# Redesigning a nanobody against a DUF5405 protein

The target is a DUF5405 domain-containing protein from Morganellaceae: MTLDPKDGVYISGTAFAIQRHVDEDSKAVQWRLLQINKLARCYELVCCHSDPWLLAIELTSYHVNRVKGKGIKSLDVYRQTVDVISRRCETAINALRPETLGGALNV

The starting nanobody, numbered sequentially along its chain, is: QVQLQESGGGLVQAGGSLRLSCKASGITLRTSQVTWYRQAPGKERELVALILINGNTLTVDSVKGRFTISRDNVQNTVYLEMNNLKPEDTAVYYCNAFDFRSLGEYWGQGTQVTVSS

In silico complex, binder last:
């Protein structure tokens, strides 16, 4: 799938992006976790939720499992991984919320 | 060959201001997400501010109201305006760009900002 850059944020240092998709008809919001496939030059849907913080959980779990898969056995490394990834997810989610649209809200 | 070049760092007294620049070649920052990071000695690299393709910006709480990120599409440059600088802002500042066309992530080499009390 192709990410529309206006509703997506790349998670730096990862192969992932978060998208806030609004259904054109129903106005329902769906948060999507996307994985970058450089060979196919596309994004692959990993999961979606109505609650974007569930995406942060998915992404942090993925990265902790990668650290474990490299044979690293350190609670400090696991804790740092969770902290870094969760903060970057929070930043991405907040950048996509309507209230951050350049502060150009008319009253 | 994609290159990001940071400039505008230096030594400044507390309360002072600096404007950092991140000039790109080989990619167009109009179609890029650009993020400023900083890293103080002995600390991990942390996000400071980002600008999305749609123009949305975000700054972290520690610099909110003091730092502003902006983009100049004519000069293919992203800026970080830093006001009311504090000694805790002392760090090497890095520009990061993710190009939605190539799906590539690129880093600059960094520029030193030193804030004296």
């Amino acid at each position: 799938m192709t990410l529309d850059p206006k509703d997506g944020v790349y998670i730096s240092g990862t192969a992932f992006a978060i998208q806030r998709h609004v259904d054109e008809d129903s106005k329902a919001v769906q948060w999507r976790l996307l994985q970058i496939n450089k060979l196919a030059r596309c994004y692959e849907l990993v999961c979606c939720h109505s609650d974007p913080w569930l995406l942060a959980i998915e992404l942090t779990s993925y990265h902790v499992n990668r650290v474990k898969g490299k044979g690293i056995k350190s609670l400090d490394v696991y804790r740092q991984t969770v902290d870094v990834i969760s903060r970057r997810c929070e930043t991405a989610i907040n950048a996509l919320r309507p209230e951050t649209l350049g502060g150009a809200l008319n009253v | 060959q994609v290159q990001l070049q940071e400039s505008g760092g230096g030594l400044v007294q507390a309360g002072g201001s600096l404007r950092l620049s991140c000039k790109a070649s080989g990619i167009t920052l109009r179609t890029s997400q650009v993020t400023w990071y900083r890293q103080a000695p002995g600390k991990e690299r942390e996000l400071v501010a980002l600008i999305l393709i749609n123009g949305n910006t975000l700054t972290v709480d520690s610099v909110k109201g003091r730092f502003t990120i902006s983009r100049d599409n004519v000069q293919n440059t992203v800026y970080l305006e830093m006001n009311n600088l504090k000694p805790e802002d002392t760090a090497v500042y890095y520009c990061n760009a993710f190009d939605f066309r190539s799906l590539g992530e690129y880093w600059g080499q960094g520029t030193q900002v030193t804030v004296s009390s």

All structures and binding effects described here are computed predictions rather than measurements.

## Mutant 1

The starting design, the first baseline, receives p.Leu52Lys + p.Phe98Leu + p.Ser102Gly + p.Leu103Val, and predicted binding is greatly reduced. Originally, Leu52 in CDR2 rests against target Val9 and Ala95. In CDR3, Phe98 meets target Tyr10 and Ile36, Ser102 grazes target Arg41, and Leu103 covers target Ile36, Arg41 and Tyr43. The mutant has no reliable modelled pose. Placing a charge beside nonpolar residues while shrinking hydrophobic side chains is a plausible cause. The changes are dropped.

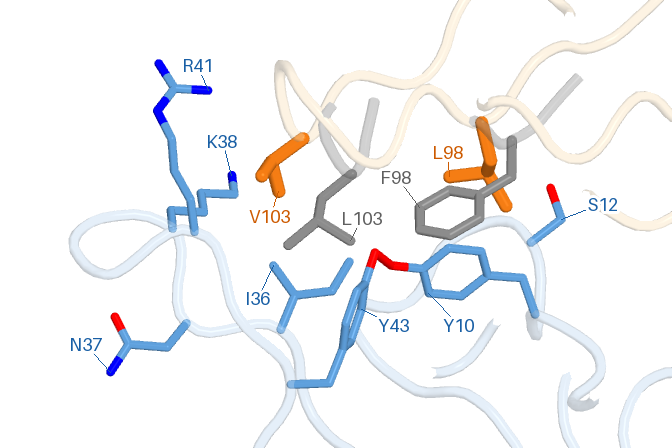
Changes p.Leu103Val + p.Phe98Leu, with old side chains gray and new ones orange, appear near target Tyr10, Ile36, Arg41 and Tyr43 in blue. Each close-up shows one of several predicted models, with close polar atoms joined by dashes; the discussion ignores those that don't recur across predictions.

## Mutant 2

With p.Asn54Met + p.Leu58Tyr + p.Leu103Gly, predicted binding is far weaker, so the baseline stays. In CDR2, Asn54 hydrogen-bonds to the backbone of target Lys6, and Leu58 lies against target Asn94 and Ala95. The new contacts cannot be modelled with confidence, but methionine lacks the amide for that bond, tyrosine adds bulk, and glycine leaves no side chain to cover target Ile36 and Tyr43.

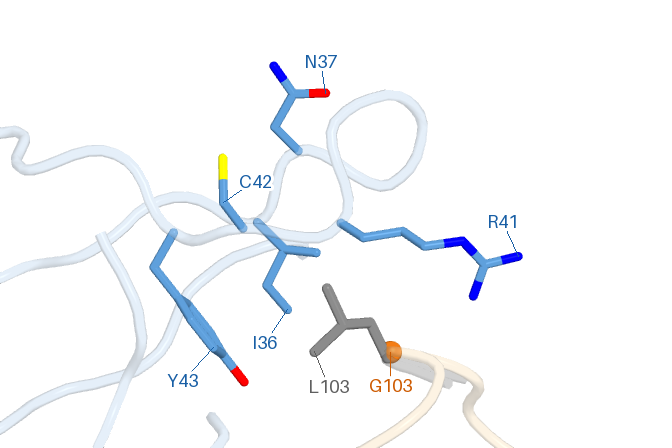
The change p.Leu103Gly is laid onto the baseline pose beside target Ile36, Arg41 and Tyr43.

## Mutant 3

The pair p.Ile53Thr + p.Leu103Phe improves predicted binding and becomes the baseline. Thr53 in CDR2 keeps isoleucine's contact with target Pro5, and its hydroxyl adds hydrogen bonds to the target backbone at Pro5 and Lys6. Phe103 retains leucine's partners and also reaches target Lys38 and Cys42, suggesting that a flat ring suits this patch. The backbone of binder Phe100 gains a hydrogen bond to target Tyr43. Either change, or both, could supply the benefit.

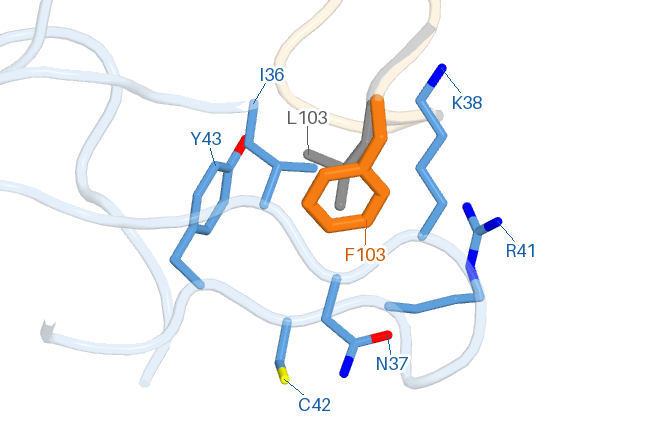
The change p.Leu103Phe is shown with target Ile36, Lys38, Arg41, Cys42 and Tyr43.

## Mutant 4

Adding p.Asn56Pro + p.Leu58Asp in CDR2 sharply reduces predicted binding, and neither is kept. Asn56 only brushes target Ala95 in the baseline, while Leu58 sits against target Asn94 and Ala95. Proline restricts the backbone and aspartate is costly to withdraw from water, which may matter in this version of the loop. With no dependable pose, the cause remains open.

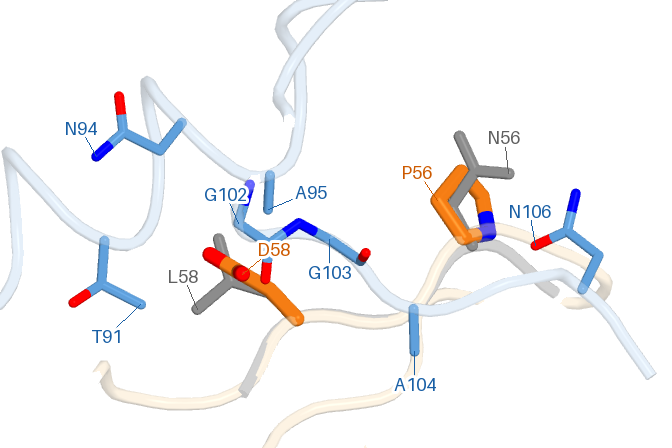
Changes p.Asn56Pro + p.Leu58Asp are overlaid on the baseline pose near target Thr91, Asn94 and Ala95.

## Mutant 5

Combining p.Leu58Asp + p.Phe100Ser makes predicted binding much weaker, and the baseline holds. Phe100 in CDR3 spreads over target Leu3, Pro5, Val9 and Tyr10, a span serine is too short to match. Losing that ring along with the leucine beside target Ala95 may be too much for this baseline, although no trustworthy complex is available to show it.

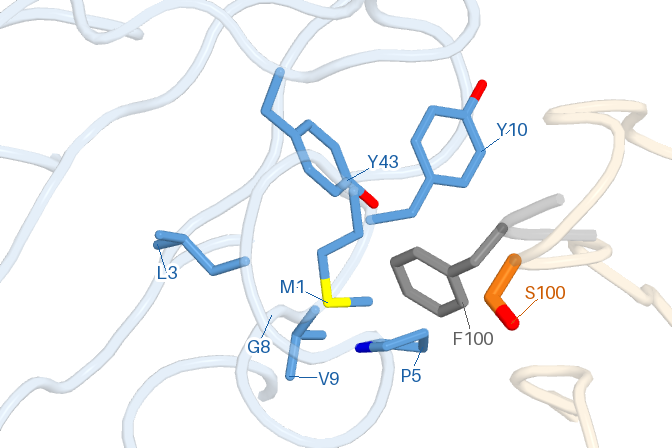
The change p.Phe100Ser appears among target Leu3, Pro5, Val9, Tyr10 and Tyr43.

## Mutant 6

For p.Leu52Trp + p.Gly55Asn + p.Asn56Asp + p.Phe103Trp, predicted binding is greatly reduced, and the set is discarded. Binder Gly55 and Asn56 make only glancing contact with target Asn106 and Ala95, respectively. Leu52 and Phe103, however, already fit against the target, so tryptophan may overfill either site. That is an inference, since the mutant cannot be placed reliably.

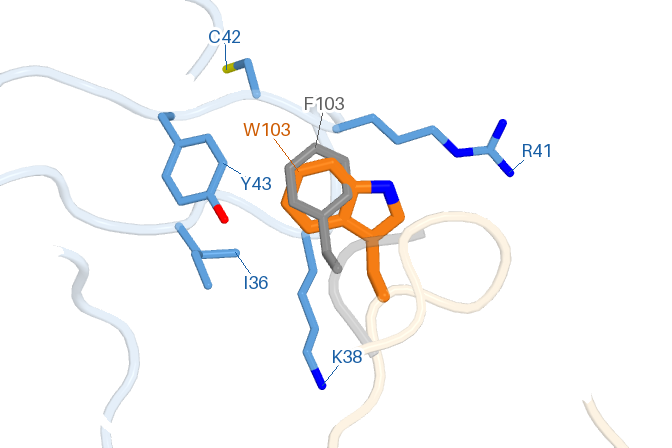
The change p.Phe103Trp is drawn beside target Ile36, Lys38, Arg41 and Tyr43.

## Mutant 7

The changes p.Asn54Arg + p.Asn96Thr + p.Phe98Leu leave predicted binding far weaker and are not retained. A long, positive arginine replaces the asparagine bonded to the backbone of target Lys6, itself a positive residue. In CDR3, Asn96 scarcely reaches target Ser12, whereas Phe98 sets its ring against target Tyr10 and Ile36. The new pose is uncertain, but repulsion and lost aromatic packing are both possible explanations.

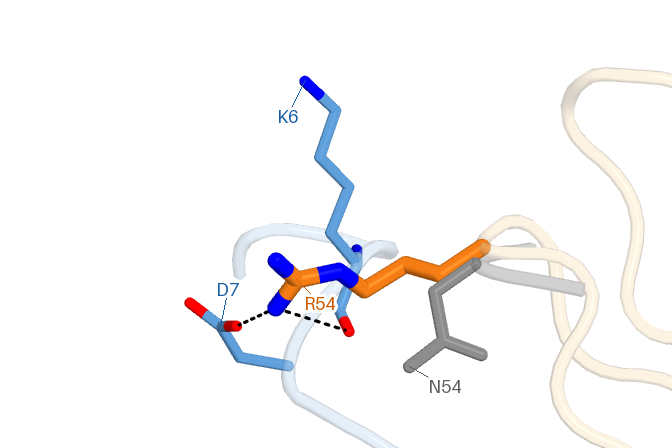
The change p.Asn54Arg is shown next to target Lys6 and Asp7.

## Mutant 8

Introducing p.Thr57Ile + p.Leu58Tyr + p.Ser102Lys + p.Glu105Tyr severely reduces predicted binding, so the baseline stands. Thr57 in CDR2 hydrogen-bonds to the backbone of target Ala104, and Glu105 in CDR3 bonds to target Tyr10, Ser12 and the Gly13 backbone. No credible pose emerges. Isoleucine and tyrosine probably cannot reproduce those bonds, while Tyr58 adds bulk and Lys102 brings positive charge near target Arg41.

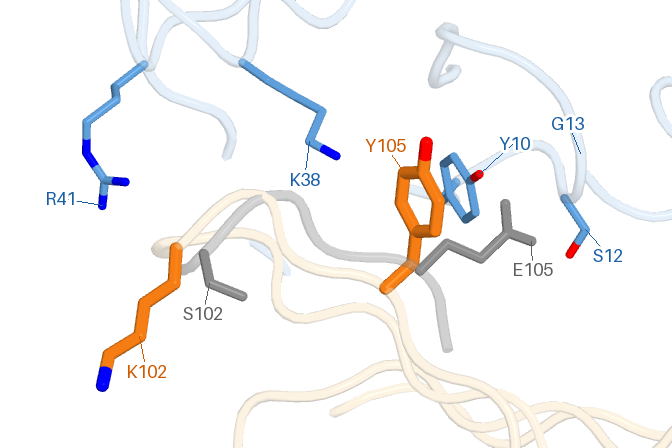
Changes p.Glu105Tyr + p.Ser102Lys appear with target Tyr10, Ser12, Gly13 and Arg41.

## Mutant 9

With p.Leu52Thr + p.Asn54Gly + p.Leu58Asp, predicted binding is stronger, and all three enter the baseline. Thr52 now only skims target Val9 and Ala95, and Gly54 gives up the hydrogen bond to target Lys6. In exchange, Asp58 adds target Thr91 to the contacts with Asn94 and Ala95. Binder Glu44 gains packing against target Gln80, binder Leu50 meets target Thr91, and binder Asn56 bonds to the backbone of target Ala95.

The same aspartate accompanies large losses in mutants 4 and 5, so its surroundings seem to matter. Smaller residues at 52 and 54 may let CDR2 settle differently against the target helix.

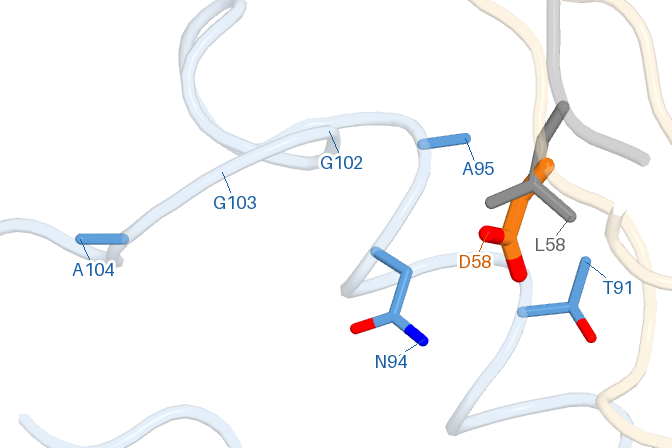
The change p.Leu58Asp is shown against target Thr91, Asn94 and Ala95.

## Mutant 10

The pair p.Thr57Phe + p.Glu105Trp gives much weaker predicted binding and is set aside. Thr57 now makes just a light contact with target Ala95, but Glu105 still hydrogen-bonds to target Tyr10 and Ser12. Tryptophan cannot accept those bonds as a carboxylate does, and either new ring could crowd the interface. The mutant's pose is unresolved.

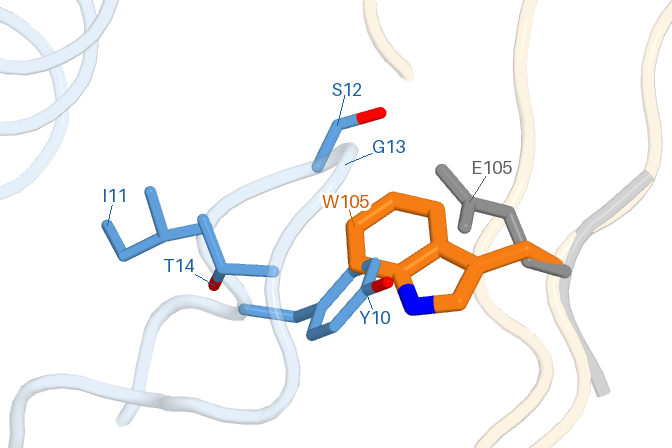
The change p.Glu105Trp is superimposed on the baseline pose near target Tyr10, Ser12 and Gly13.

## Mutant 11

After p.Thr28Ser + p.Asn56Pro + p.Phe100Ser, predicted binding is essentially unchanged, and the baseline remains. Position 28 in CDR1 has no persistent target contact with either residue. Pro56 loses the bond to target Ala95, and Ser100 merely grazes target Pro5 where phenylalanine covers Leu3, Pro5, Gly8 and Val9. Hydrogen bonds from binder Tyr37 to target Ser12 and from binder Thr53 to the target backbone also disappear, while Thr52 gains packing against target Val9. The contacts do not explain why these losses cost so little.

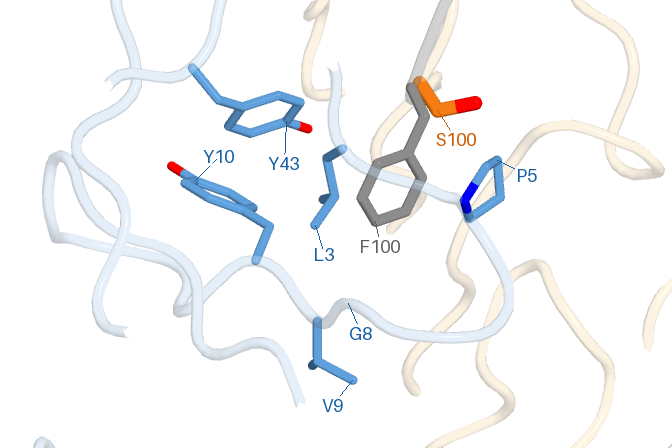
The change p.Phe100Ser is drawn with target Leu3, Pro5, Gly8 and Val9.

## Mutant 12

Making p.Gly54Leu + p.Asn56Leu + p.Phe103Trp + p.Glu105Gln reduces predicted binding greatly, and none carries forward. The leucines add bulk near target Lys6 and remove the amide bonded to target Ala95. Tryptophan enlarges the ring beside target Ile36, and glutamine removes the charge facing target Tyr10 and Ser12. Without a reliable model, any of these could be responsible.

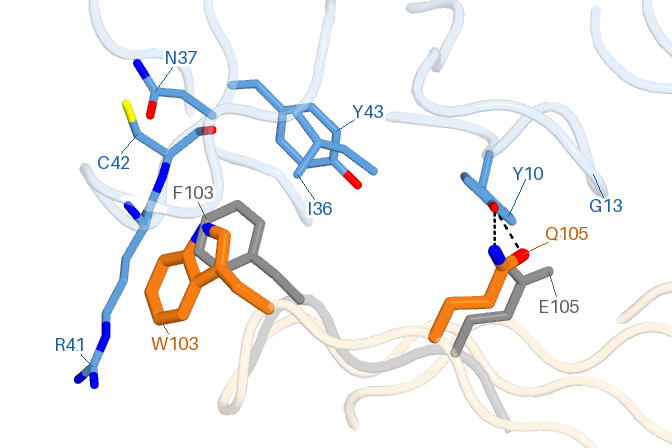
Changes p.Phe103Trp + p.Glu105Gln appear near target Tyr10, Ile36, Arg41 and Tyr43.

## Mutant 13

With p.Phe103Tyr + p.Glu105Ser, predicted binding is weaker, so the baseline is kept. Tyr103 preserves phenylalanine's packing, hydrogen-bonds to the backbone of target Arg41, and uses its own backbone to bond to target Lys38. Ser105, however, hardly reaches target Tyr10 and loses glutamate's bonds to Tyr10 and Ser12. The contacts point to position 105 as the likelier cost, though neither change is tested alone.

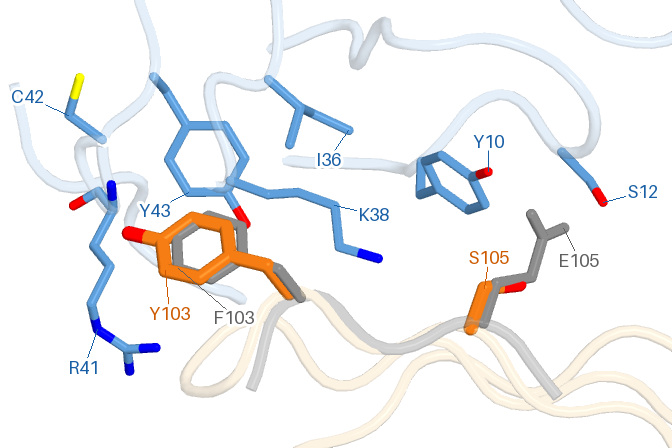
Changes p.Phe103Tyr + p.Glu105Ser are shown with target Tyr10, Ser12, Lys38 and Arg41.

## Mutant 14

The set p.Leu29Phe + p.Arg30Ser + p.Asn56Pro + p.Phe100Ser improves predicted binding and becomes the baseline. As in mutant 11, hydrogen bonds from binder positions 37, 53 and 56 are lost, and Thr52 gains packing against target Val9. Here Ser100 also rests against target Pro5, and Thr53 against target Lys6.

The two mutants differ only in CDR1, yet positions 29 and 30 have no lasting target contact before or after. An indirect effect on loop shape is possible, but the contacts do not establish it.

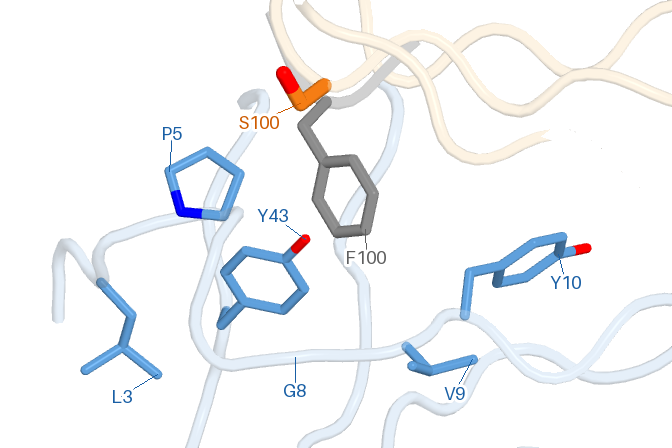
The change p.Phe100Ser appears beside target Leu3, Pro5, Val9 and Tyr10.

## Mutant 15

For p.Gln33Met + p.Gly54Tyr + p.Asn96Trp + p.Arg101Glu, predicted binding is far weaker, and the baseline stays. Gln33 in CDR1 lies against target Val9 and Tyr10 and hydrogen-bonds to the Tyr10 backbone, a role methionine is poorly equipped for. Binder Gly54, Asn96 and Arg101 lightly touch target Lys6, Ser12 and Arg41, respectively. The lost amide, added rings or reversed charge could each explain why no convincing pose forms.

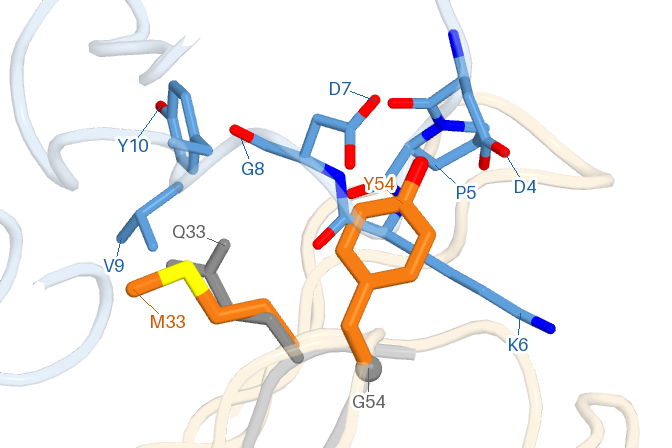
Changes p.Gln33Met + p.Gly54Tyr are laid onto the baseline pose near target Lys6, Val9 and Tyr10.

## Mutant 16

The changes p.Gln33Leu + p.Leu50Ile + p.Pro56Val sharply reduce predicted binding and are dropped. Leucine cannot make glutamine's bond to the target strand. Isoleucine reshapes a CDR2 side chain that meets target Val9 and Thr91, and valine relaxes proline's backbone constraint near target Ala95. The pose is again uncertain, and the shared loss with mutant 15 suggests, without proving, that the Gln33 amide matters.

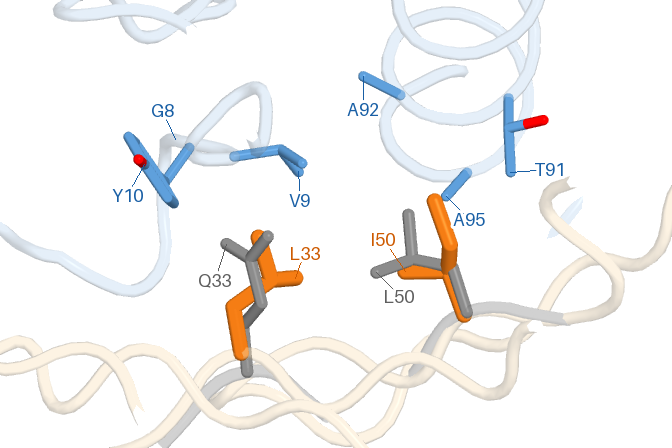
Changes p.Gln33Leu + p.Leu50Ile are overlaid on the baseline pose beside target Val9, Tyr10 and Thr91.

## Mutant 17

With p.Thr52Phe + p.Phe98Ile, predicted binding is much weaker, and neither is adopted. Phenylalanine may be too large where Thr52 meets target Val9, while branched isoleucine lacks the flat face that Phe98 offers target Tyr10 and Ile36. Both readings agree with earlier mutants, although no dependable structure supports either.

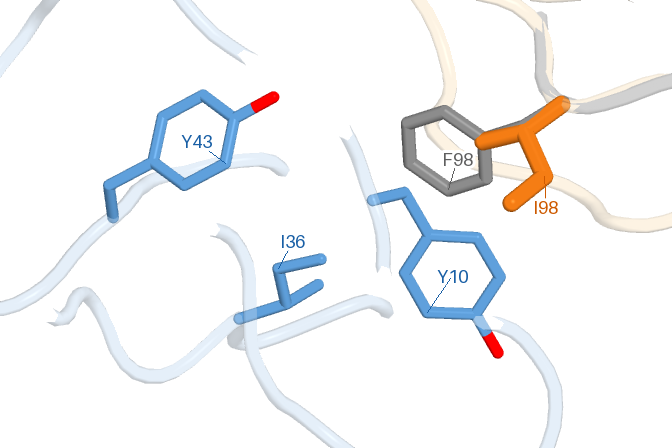
The change p.Phe98Ile is superimposed on the baseline pose with target Tyr10, Ile36 and Tyr43.

## The resulting design

Mutant 14 is the best design overall, with far stronger predicted binding than the start. It carries p.Leu29Phe + p.Arg30Ser + p.Leu52Thr + p.Ile53Thr + p.Asn54Gly + p.Asn56Pro + p.Leu58Asp + p.Phe100Ser + p.Leu103Phe, and its interface is modelled confidently.

Its sequence is: QVQLQESGGGLVQAGGSLRLSCKASGITFSTSQVTWYRQAPGKERELVALITTGGPTDTVDSVKGRFTISRDNVQNTVYLEMNNLKPEDTAVYYCNAFDSRSFGEYWGQGTQVTVSS

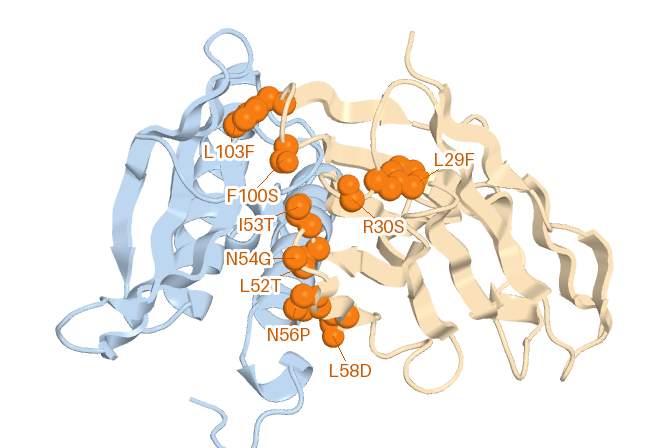
The whole final complex shows the target in pale blue and the binder in pale orange, with side chains that differ from the start as orange spheres.

## What this target wants from a binder

The predictions favor keeping three binder residues around target Tyr10: a glutamine at 33 to bond to the strand backbone, a phenylalanine at 98 to pack against Tyr10 and Ile36, and a glutamate at 105 to bond to Tyr10 and Ser12. Every mutant replacing one of them has weaker predicted binding, though always alongside other changes. At binder position 103, they favor phenylalanine across the target patch from Ile36 to Tyr43. Tyrosine packs similarly, while glycine, valine and tryptophan appear only in combinations that fare poorly.

In CDR2, the predictions favor compact residues together: Thr52, Thr53 and Gly54 near target Pro5, Lys6 and Val9, with Asp58 against the target helix at Thr91, Asn94 and Ala95. Binder Leu50 and framework Tyr37, Glu44 and Leu47 extend the interface over target Gln80, Arg88 and Thr91. Long or bulky replacements at binder positions 52 and 54 look best avoided. Pro56, Asp58 and Ser100 each occur in both predicted losses and gains, so they should be judged with the changes that accompany them.